A binder for this site must cover greasy aromatic and proline surfaces while satisfying the charged and polar groups around them. The target is a YCII-related domain-containing protein from Chloroflexota, and the binder is a nanobody.

Target sequence: MASQPDGKQVNTGEMILAQFGLLYVGEPKFSGSEEEGQAHQQRYFAWLDGLGDAAVNRGIPFGPPTRVDATGVSSEAREDRLTGLTIIEAEDMDAAIEIAKACPYIELAALDVVQIFQM

Starting nanobody: QVQLQESGGGLVQAGGSLRLSCAASGSSFRLFRMGWYRQAPGKEREFVAAIYLNGSTEYADSVKGRFTISRDNAKNTVYLQMNSLKPEDTAVYYCAVKPLEYGTVQYWGQGTQVTVSS

A model of the two together, with the target as the first chain:
């Protein structure tokens, strides 16, 4: 047991970690002082470092998207575009959501949490 | 850790030009995205322009055709050529970068003042 939560003991010998994508949505919008912005950034790095081995990667940045559909090709900017991805391992979706809730990124933008199914 | 140093701000008359520079230093990072934001007094910080490692660029609608972003990868430096400046361009301009290894996090510079007089 890496931790001993209150309540029922978890049998770690039977636990299979799932992978989840933390999809970064939008660009962080900041309007505070320079010191407040640097403090927020430092909190984000602390959160990221605190994931330790649970983080499969520290982040994969995405370039600006180009949409292709039956009507054509579009590069129109959208506020809710995907800007990056962190892949984490967690026991289940509820655990992944708790990790995402603690991420300072959601103070300035949003995360989408999706399970990555492994075959 | 990335450290950013902006330069090139100042006072200019409307219709004039300025060139901003921002040099990035620190560990050996490849900077995935380099760009500029600006903040006028009492307003939210807004996106101005960005350039990606592959040369792709993005511009806010309010600056398209007047501002040109470029980068020198050997110097880890981003430039913003600002032409046809308007009083509405008056703001503190902030350099912002995303390193490839930490590309979901943006580092900010201290900012440089640009003032455009009518």
């Amino acid at each position: 047991m890496a931790s001993q939560p209150d309540g029922k003991q978890v049998n770690t010998g039977e636990m299979i970690l799932a992978q989840f994508g933390l999809l970064y949505v939008g660009e962080p919008k900041f309007s505070g002082s320079e010191e407040e912005g640097q403090a927020h950034q430092q909190r984000y790095f602390a959160w990221l470092d605190g994931l330790g081995d649970a983080a499969v990667n520290r982040g994969i940045p995405f370039g600006p998207p180009t949409r292709v559909d039956a009507t054509g090709v579009s590069s129109e900017a959208r506020e809710d575009r995907l800007t990056g991805l962190t892949i984490i391992e967690a026991e289940d979706m509820d655990a992944a959501i708790e990790i995402a809730k603690a991420c300072p990124y959601i103070e300035l933008a949003a995360l989408d949490v999706v399970q990555i199914f492994q075959m | 850790q990335v450290q950013l140093q902006e330069s090139g701000g100042g006072l200019v008359q409307a219709g004039g030009s300025l060139r901003l520079s921002c040099a990035a230093s620190g560990s050996s990072f490849r900077l995935f995205r380099m760009g500029w934001y600006r903040q006028a007094p009492g307003k939210e910080r807004e996106f101005v322009a960005a350039i990606y490692l592959n040369g792709s660029t993005e511009y806010a609608d309010s600056v398209k055709g007047r501002f040109t972003i470029s980068r020198d990868n050997a110097k880890n430096t981003v430039y913003l050529q600002m032409n046809s400046l308007k009083p509405e361009d008056t703001a503190v301009y902030y350099c912002a970068v995303k390193p490839l290894e930490y590309g979901t996090v943006q580092y900010w510079g201290q900012g440089t003042q640009v003032t455009v007089s009518s």

Every structure and binding outcome here comes from prediction rather than measurement. Numbering is sequential along each chain, with no antibody scheme. Replacements are always in the binder, and each mutant is built on and compared with the incumbent, the best design so far.

## Mutant 1

The replacements are K to R at position 98 and Y to N at position 107, both in CDR3. K98 forms a salt bridge with target E27, and Y107 rests against target Q41 and F45.

The mutant shows far better predicted binding, and both replacements carry forward. R98 keeps the salt bridge and N107 hydrogen-bonds to target Q41. In the binder's framework, Y37 gains a hydrogen bond to target E27, and R45 to target S31 and G32. The pair may let the framework settle closer, though neither replacement can be credited alone.

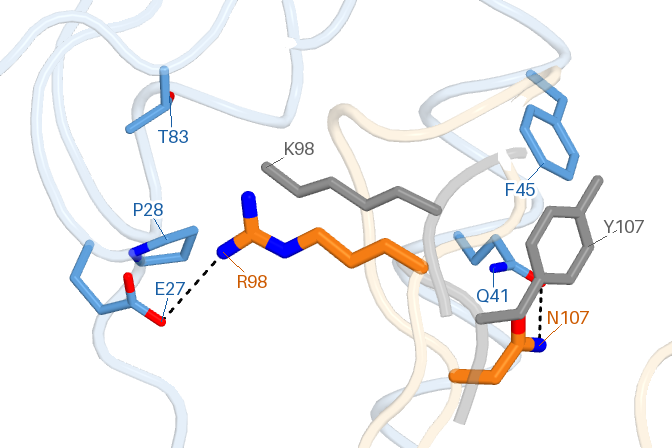
Replacements at 98 and 107 near target E27, Q41 and F45, with old side chains gray, new ones orange and target residues blue. Throughout, dashed lines are the polar contacts of just the one model drawn; the text counts only contacts that most of the models share.

## Mutant 2

R to D at position 33 (CDR1) accompanies V to W at position 105 (CDR3). R33 pairs with target E27 and lies near the like-charged target R81; V105 touches target Q41, Y44 and F45.

The predicted verdict is a severely impaired binder. No reliable pose emerges. Aspartate may repel target E27, and tryptophan may crowd the target helix.

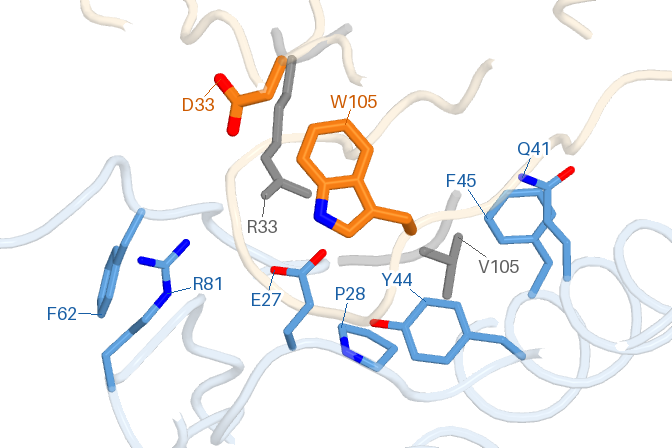
Replacements at 33 and 105, overlaid on the incumbent's pose near target E27, Y44 and F45.

## Mutant 3

CDR2 receives Y to T at position 52 and E to W at position 58. Y52 covers target G63 and P64, while E58 touches P64 and forms a salt bridge with target R81.

Set against the incumbent, its computed binding is far inferior. Its placement is uncertain, but losing both a ring and a charge pair is a plausible cause.

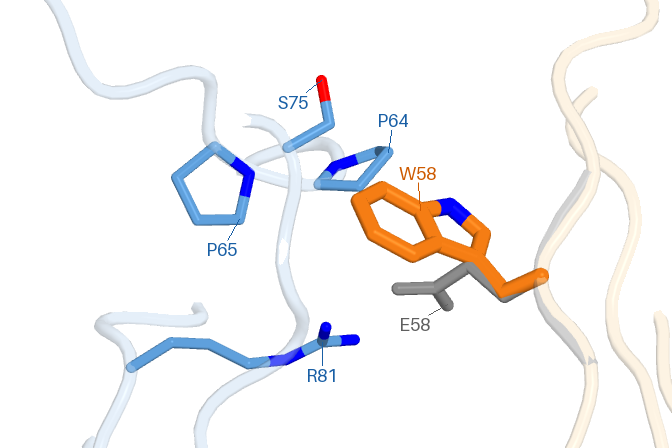
E to W at position 58, overlaid on the incumbent's pose near target P64 and R81.

## Mutant 4

CDR3 takes R to F at position 98 and Y to W at position 102. R98 pairs with target E27, and Y102 leans on target F45.

With these introduced, the nanobody is predicted to become a much weaker binder. There is no dependable pose. Phenylalanine cannot form the salt bridge, and tryptophan may fit poorly.

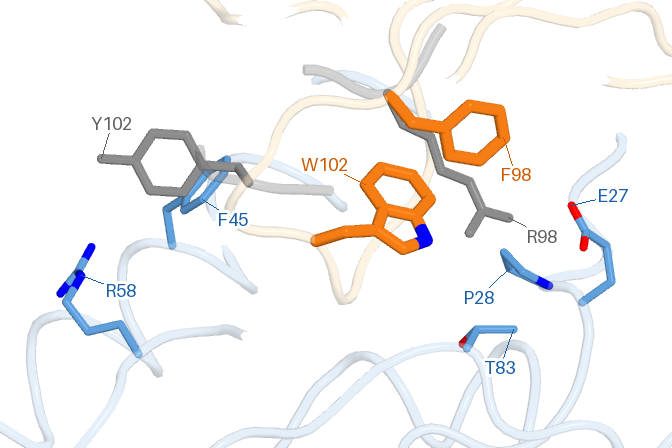
Replacements at 98 and 102 near target E27, F45 and R58.

## Mutant 5

E to M at position 58 comes with G to E at position 103 (CDR3). E58 contacts target P64 and R81, and G103 grazes target P61.

The mutant is expected to bind far less tightly than the incumbent. M58 touches target P64, A77 and R81 without a salt bridge, and E103 only brushes target Y44 and F45. Binder T104 and R45 each lose a hydrogen bond, and V105 leaves target F45. Removing a paired charge and adding an unpaired one probably both hurt.

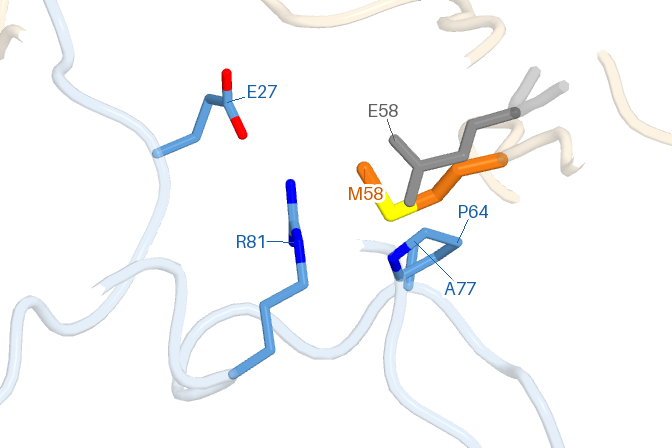
E to M at position 58 near target P64, A77 and R81.

## Mutant 6

Y to F at position 52 and E to R at position 58 alter the residues facing target G63, P64 and R81.

The mutant shows far poorer predicted binding and cannot be placed with confidence. Arginine would likely repel target R81, and the cost of losing the tyrosine hydroxyl cannot be separated from that.

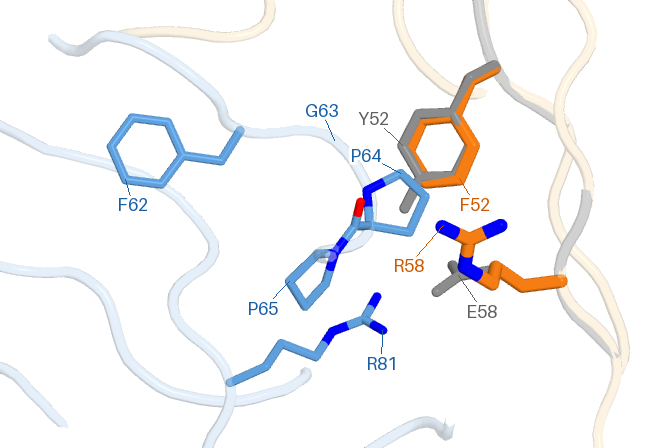
Replacements at 52 and 58, overlaid on the incumbent's pose near target G63, P64 and R81.

## Mutant 7

F to I at position 32 (CDR1) joins Y to L at position 52. F32 sits against target P61, and Y52 against target G63 and P64.

The computed verdict is a greatly impaired binder, with no trustworthy pose. Flat rings often stack well on proline, and branched side chains may cover this loop less well.

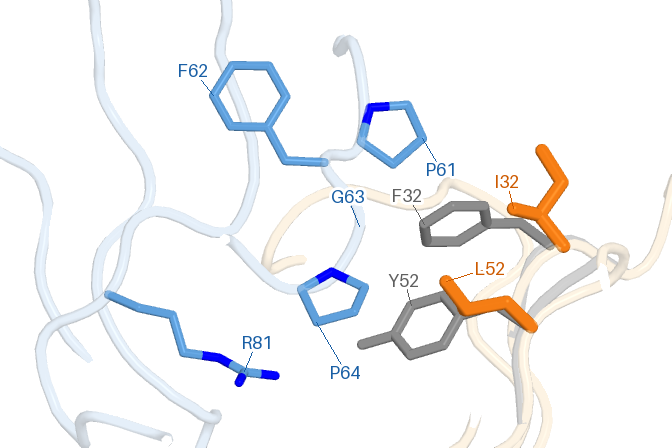
Replacements at 32 and 52, overlaid on the incumbent's pose near target P61, G63 and P64.

## Mutant 8

E to F at position 58 is paired with Y to Q at position 102. E58 meets target P64 and R81, and Y102 meets target F45.

Beside the incumbent, its modelled binding is far inferior. The pose is unresolved, but giving up a salt bridge and an aromatic contact could account for the drop.

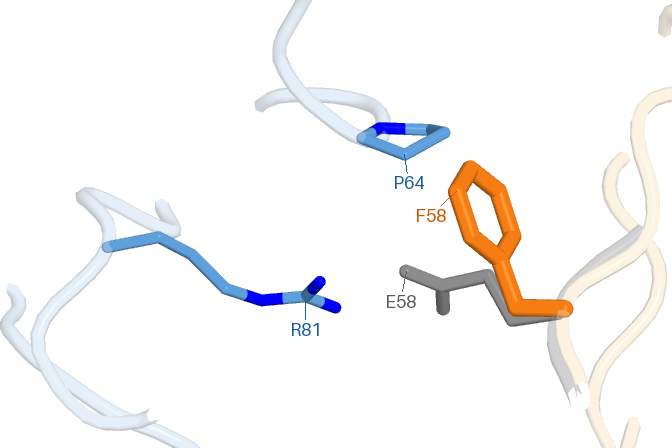
E to F at position 58, overlaid on the incumbent's pose near target P64 and R81.

## Mutant 9

CDR3 receives G to P at position 103 and T to F at position 104. G103 skims target P61, while T104 touches target Y24 and hydrogen-bonds to target Y44.

With this pair, the nanobody is predicted to become a tighter binder, and it is the new incumbent. P103 lies against target P61, and F104 nestles among target Y24, Y44, G59, P61, G84, L85 and Y105. Binder Y102 also reaches target L48. Filling this pocket probably outweighs the lost hydrogen bond, and proline may stiffen the loop.

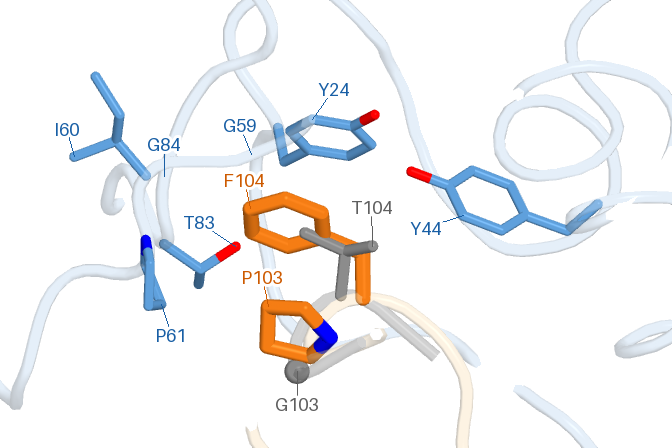
Replacements at 103 and 104 near target Y24, Y44, P61 and G84.

## Mutant 10

CDR3 takes Q to K at position 106 and N to Y at position 107. Q106 grazes target G37 and Q41, and N107 hydrogen-bonds to Q41.

The mutant is expected to bind less tightly than the incumbent. K106 forms a salt bridge with target E27 and bonds to the target P28 backbone, while Y107 merely touches target Q41. Despite added packing by binder R33 and L100, framework Y37 loses target E27 and framework R45 its bond to target S31. Lysine may disturb an existing network.

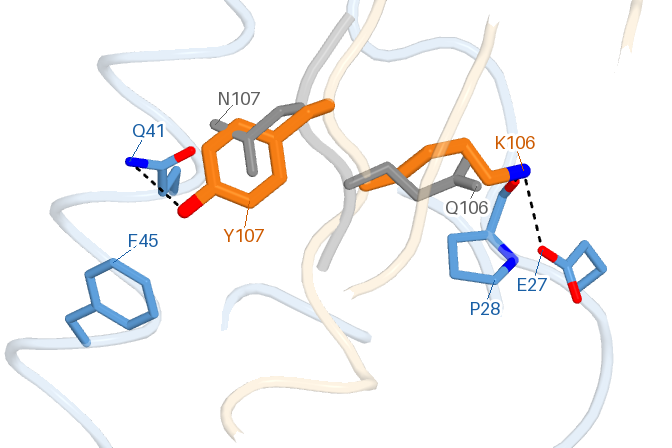
Replacements at 106 and 107 near target E27, P28 and Q41.

## Mutant 11

Y to F at position 102 accompanies Q to K at position 106. Y102 touches target F45 and L48 and hydrogen-bonds to target R58; Q106 brushes target G37 and Q41.

The mutant shows much poorer computed binding. F102 retains only target F45. K106 pairs with target E27, but framework contacts to target E27, S31 and G32 disappear, so the new salt bridge apparently cannot repay the losses.

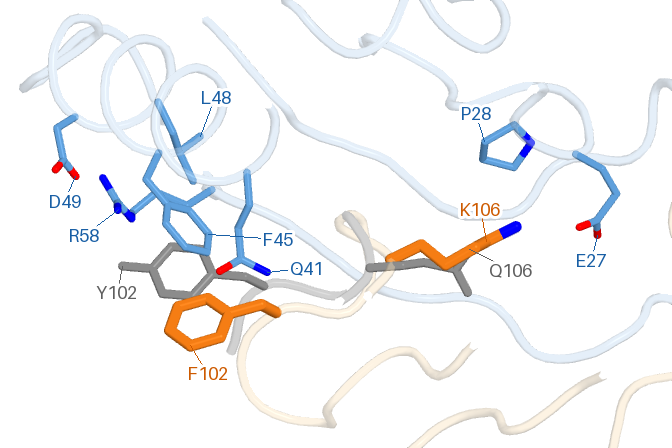
Replacements at 102 and 106 near target E27, F45, L48 and R58.

## Mutant 12

S to I at position 56 (CDR2) joins Q to K at position 106. S56 touches target P64, and Q106 skims target G37 and Q41.

The predicted verdict is a heavily impaired binder. I56 still touches target P64, and K106 bonds to the target P28 backbone. Framework contacts to target E27 and S31 vanish again, casting suspicion on lysine without clearing isoleucine.

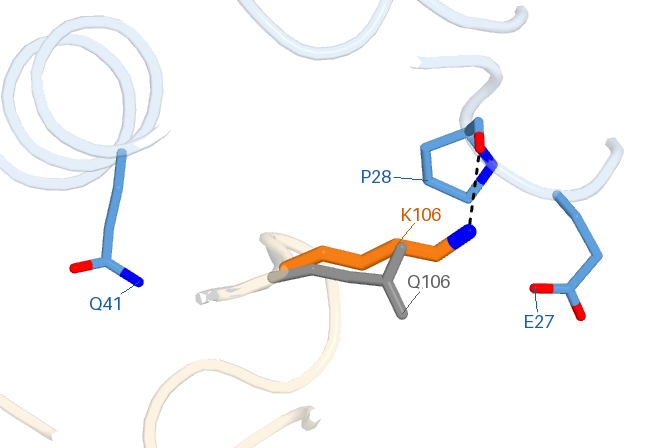
Q to K at position 106 near target E27, P28 and Q41.

## Mutant 13

The replacements are Y to H at position 52 and F to Y at position 104. In this incumbent, Y52 covers target G63 and P64 and hydrogen-bonds to target R81. F104 fills the pocket by target Y24 and Y44.

Against the incumbent, predicted binding is far inferior, and no credible pose results. The pocket may not accommodate a hydroxyl, or histidine may be responsible.

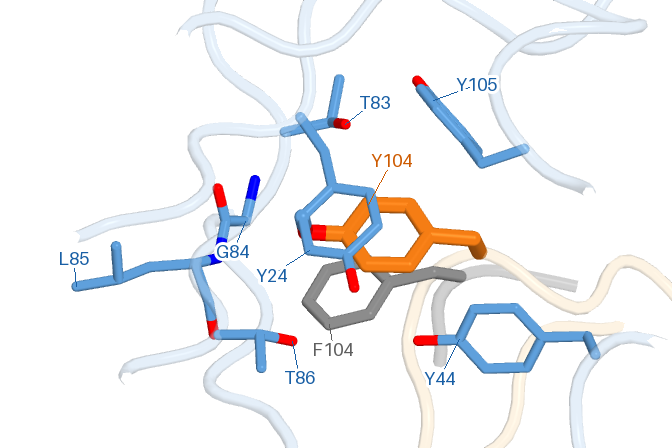
F to Y at position 104 near target Y24, Y44, L85 and Y105.

## Mutant 14

Y to H at position 52 comes with N to Q at position 107. Y52 contacts target G63, P64 and R81, and N107 bonds to target Q41.

Once these are introduced, modelled binding becomes much weaker. H52 keeps only target P64, Q107 touches target Q41 without a hydrogen bond, and binder V105 loses target F45. Histidine may be too short, and glutamine too long, to preserve the bonds.

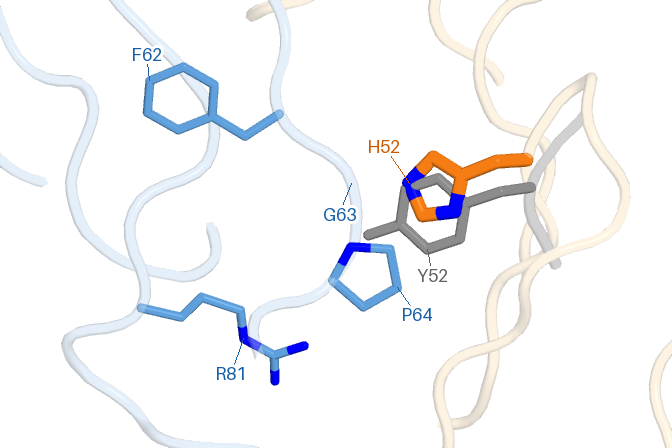
Y to H at position 52 near target G63, P64 and R81.

## Mutant 15

F to Y at position 32 is combined with Y to R at position 52. F32 rests on target P61, and Y52 meets target G63, P64 and R81.

The mutant is expected to bind far less tightly than the incumbent. Its position is unsettled, though repulsion between the new arginine and target R81 is plausible.

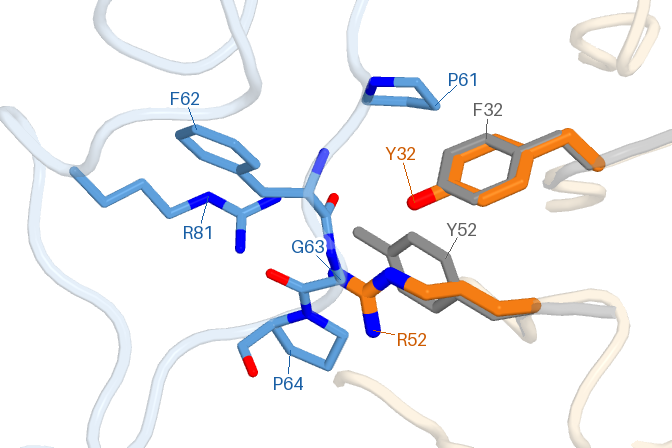
Replacements at 32 and 52, overlaid on the incumbent's pose near target P61, P64 and R81.

## Mutant 16

Y to K at position 52 joins V to L at position 105. Y52 contacts target G63, P64 and R81, and V105 contacts target Q41, Y44 and F45.

The mutant shows far poorer predicted binding, without a reliable pose. Lysine may repel target R81, and leucine may overfill the space against the helix.

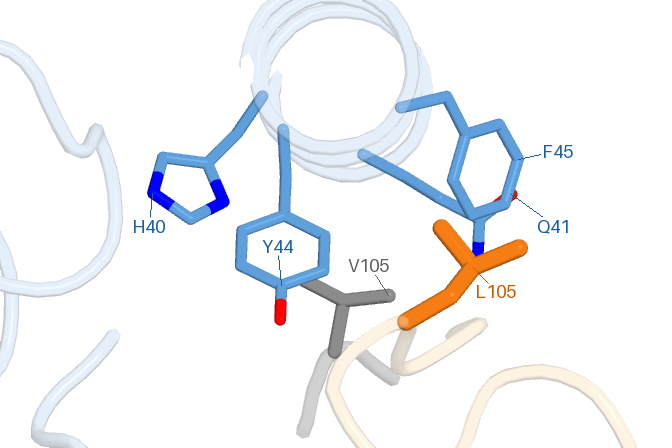
V to L at position 105, overlaid on the incumbent's pose near target Q41, Y44 and F45.

## Mutant 17

CDR3 receives L to G at position 100 and N to Y at position 107. L100 grazes target P61, and N107 bonds to target Q41.

The computed verdict is an impaired binder. G100 still grazes target P61, and Y107 only brushes target Q41 and F45. The pose shifts: binder P103 gains target Y24, G59 and G84, but framework Y37 loses target E27. The lost hydrogen bonds probably outweigh the new packing.

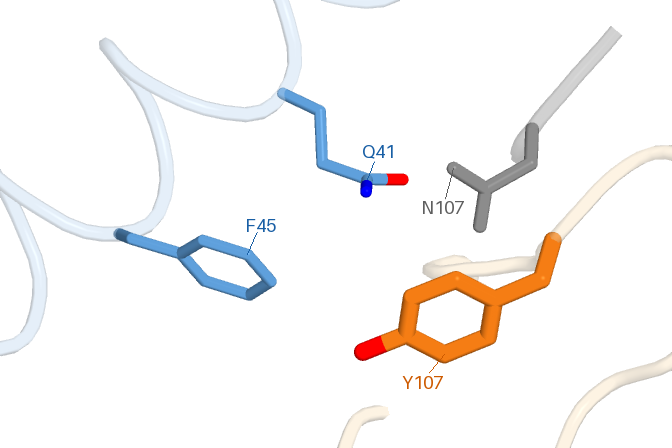
N to Y at position 107 near target Q41 and F45.

## Mutant 18

F to W at position 32 accompanies Y to F at position 102. F32 touches target P61, and Y102 contacts target F45, L48 and R58.

Compared with the incumbent, its predicted binding is inferior. W32 adds target F62, while F102 loses target L48 and the hydrogen bond to R58. This suggests that the hydroxyl matters, although tryptophan may carry its own cost.

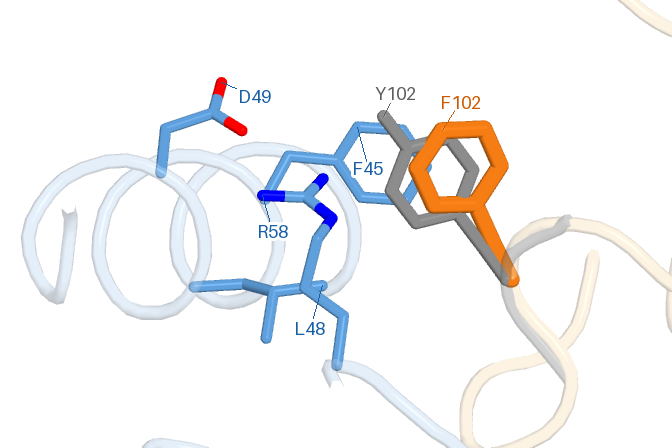
Y to F at position 102 near target F45, L48 and R58.

## What the predictions favor

The best design is mutant 9, which differs from the start by R98, P103, F104 and N107. Its predicted binding is far better than the starting nanobody's, and its modelled interface is moderately confident.

Final sequence: QVQLQESGGGLVQAGGSLRLSCAASGSSFRLFRMGWYRQAPGKEREFVAAIYLNGSTEYADSVKGRFTISRDNAKNTVYLQMNSLKPEDTAVYYCAVRPLEYPFVQNWGQGTQVTVSS

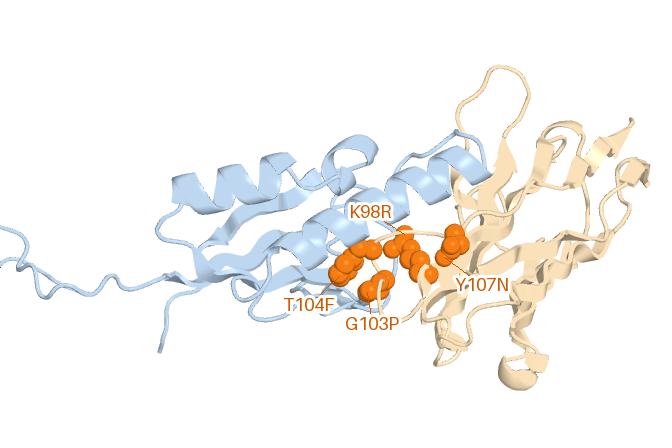
The final complex, with the target pale blue, the binder pale orange and side chains that differ from the start as orange spheres.

Because the replacements come in pairs, preferences at single positions are inferences. The predictions favor a hydrophobic CDR3 center: phenylalanine at 104 in the pocket, proline at 103, compact valine at 105 against the target helix, and tyrosine at 102 to pack and hydrogen-bond. Binder rings F32 and Y52 cover target P61 and P64.

Around that center they favor matched polar partners: binder R33, R98 and Y37 for target E27, binder E58 for target R81, and a short amide at 107 for target Q41. They disfavor mutants that replace Y52, remove or reverse the paired charges, enlarge position 105 or 107, or put lysine at 106, where new bonds come alongside lost framework contacts.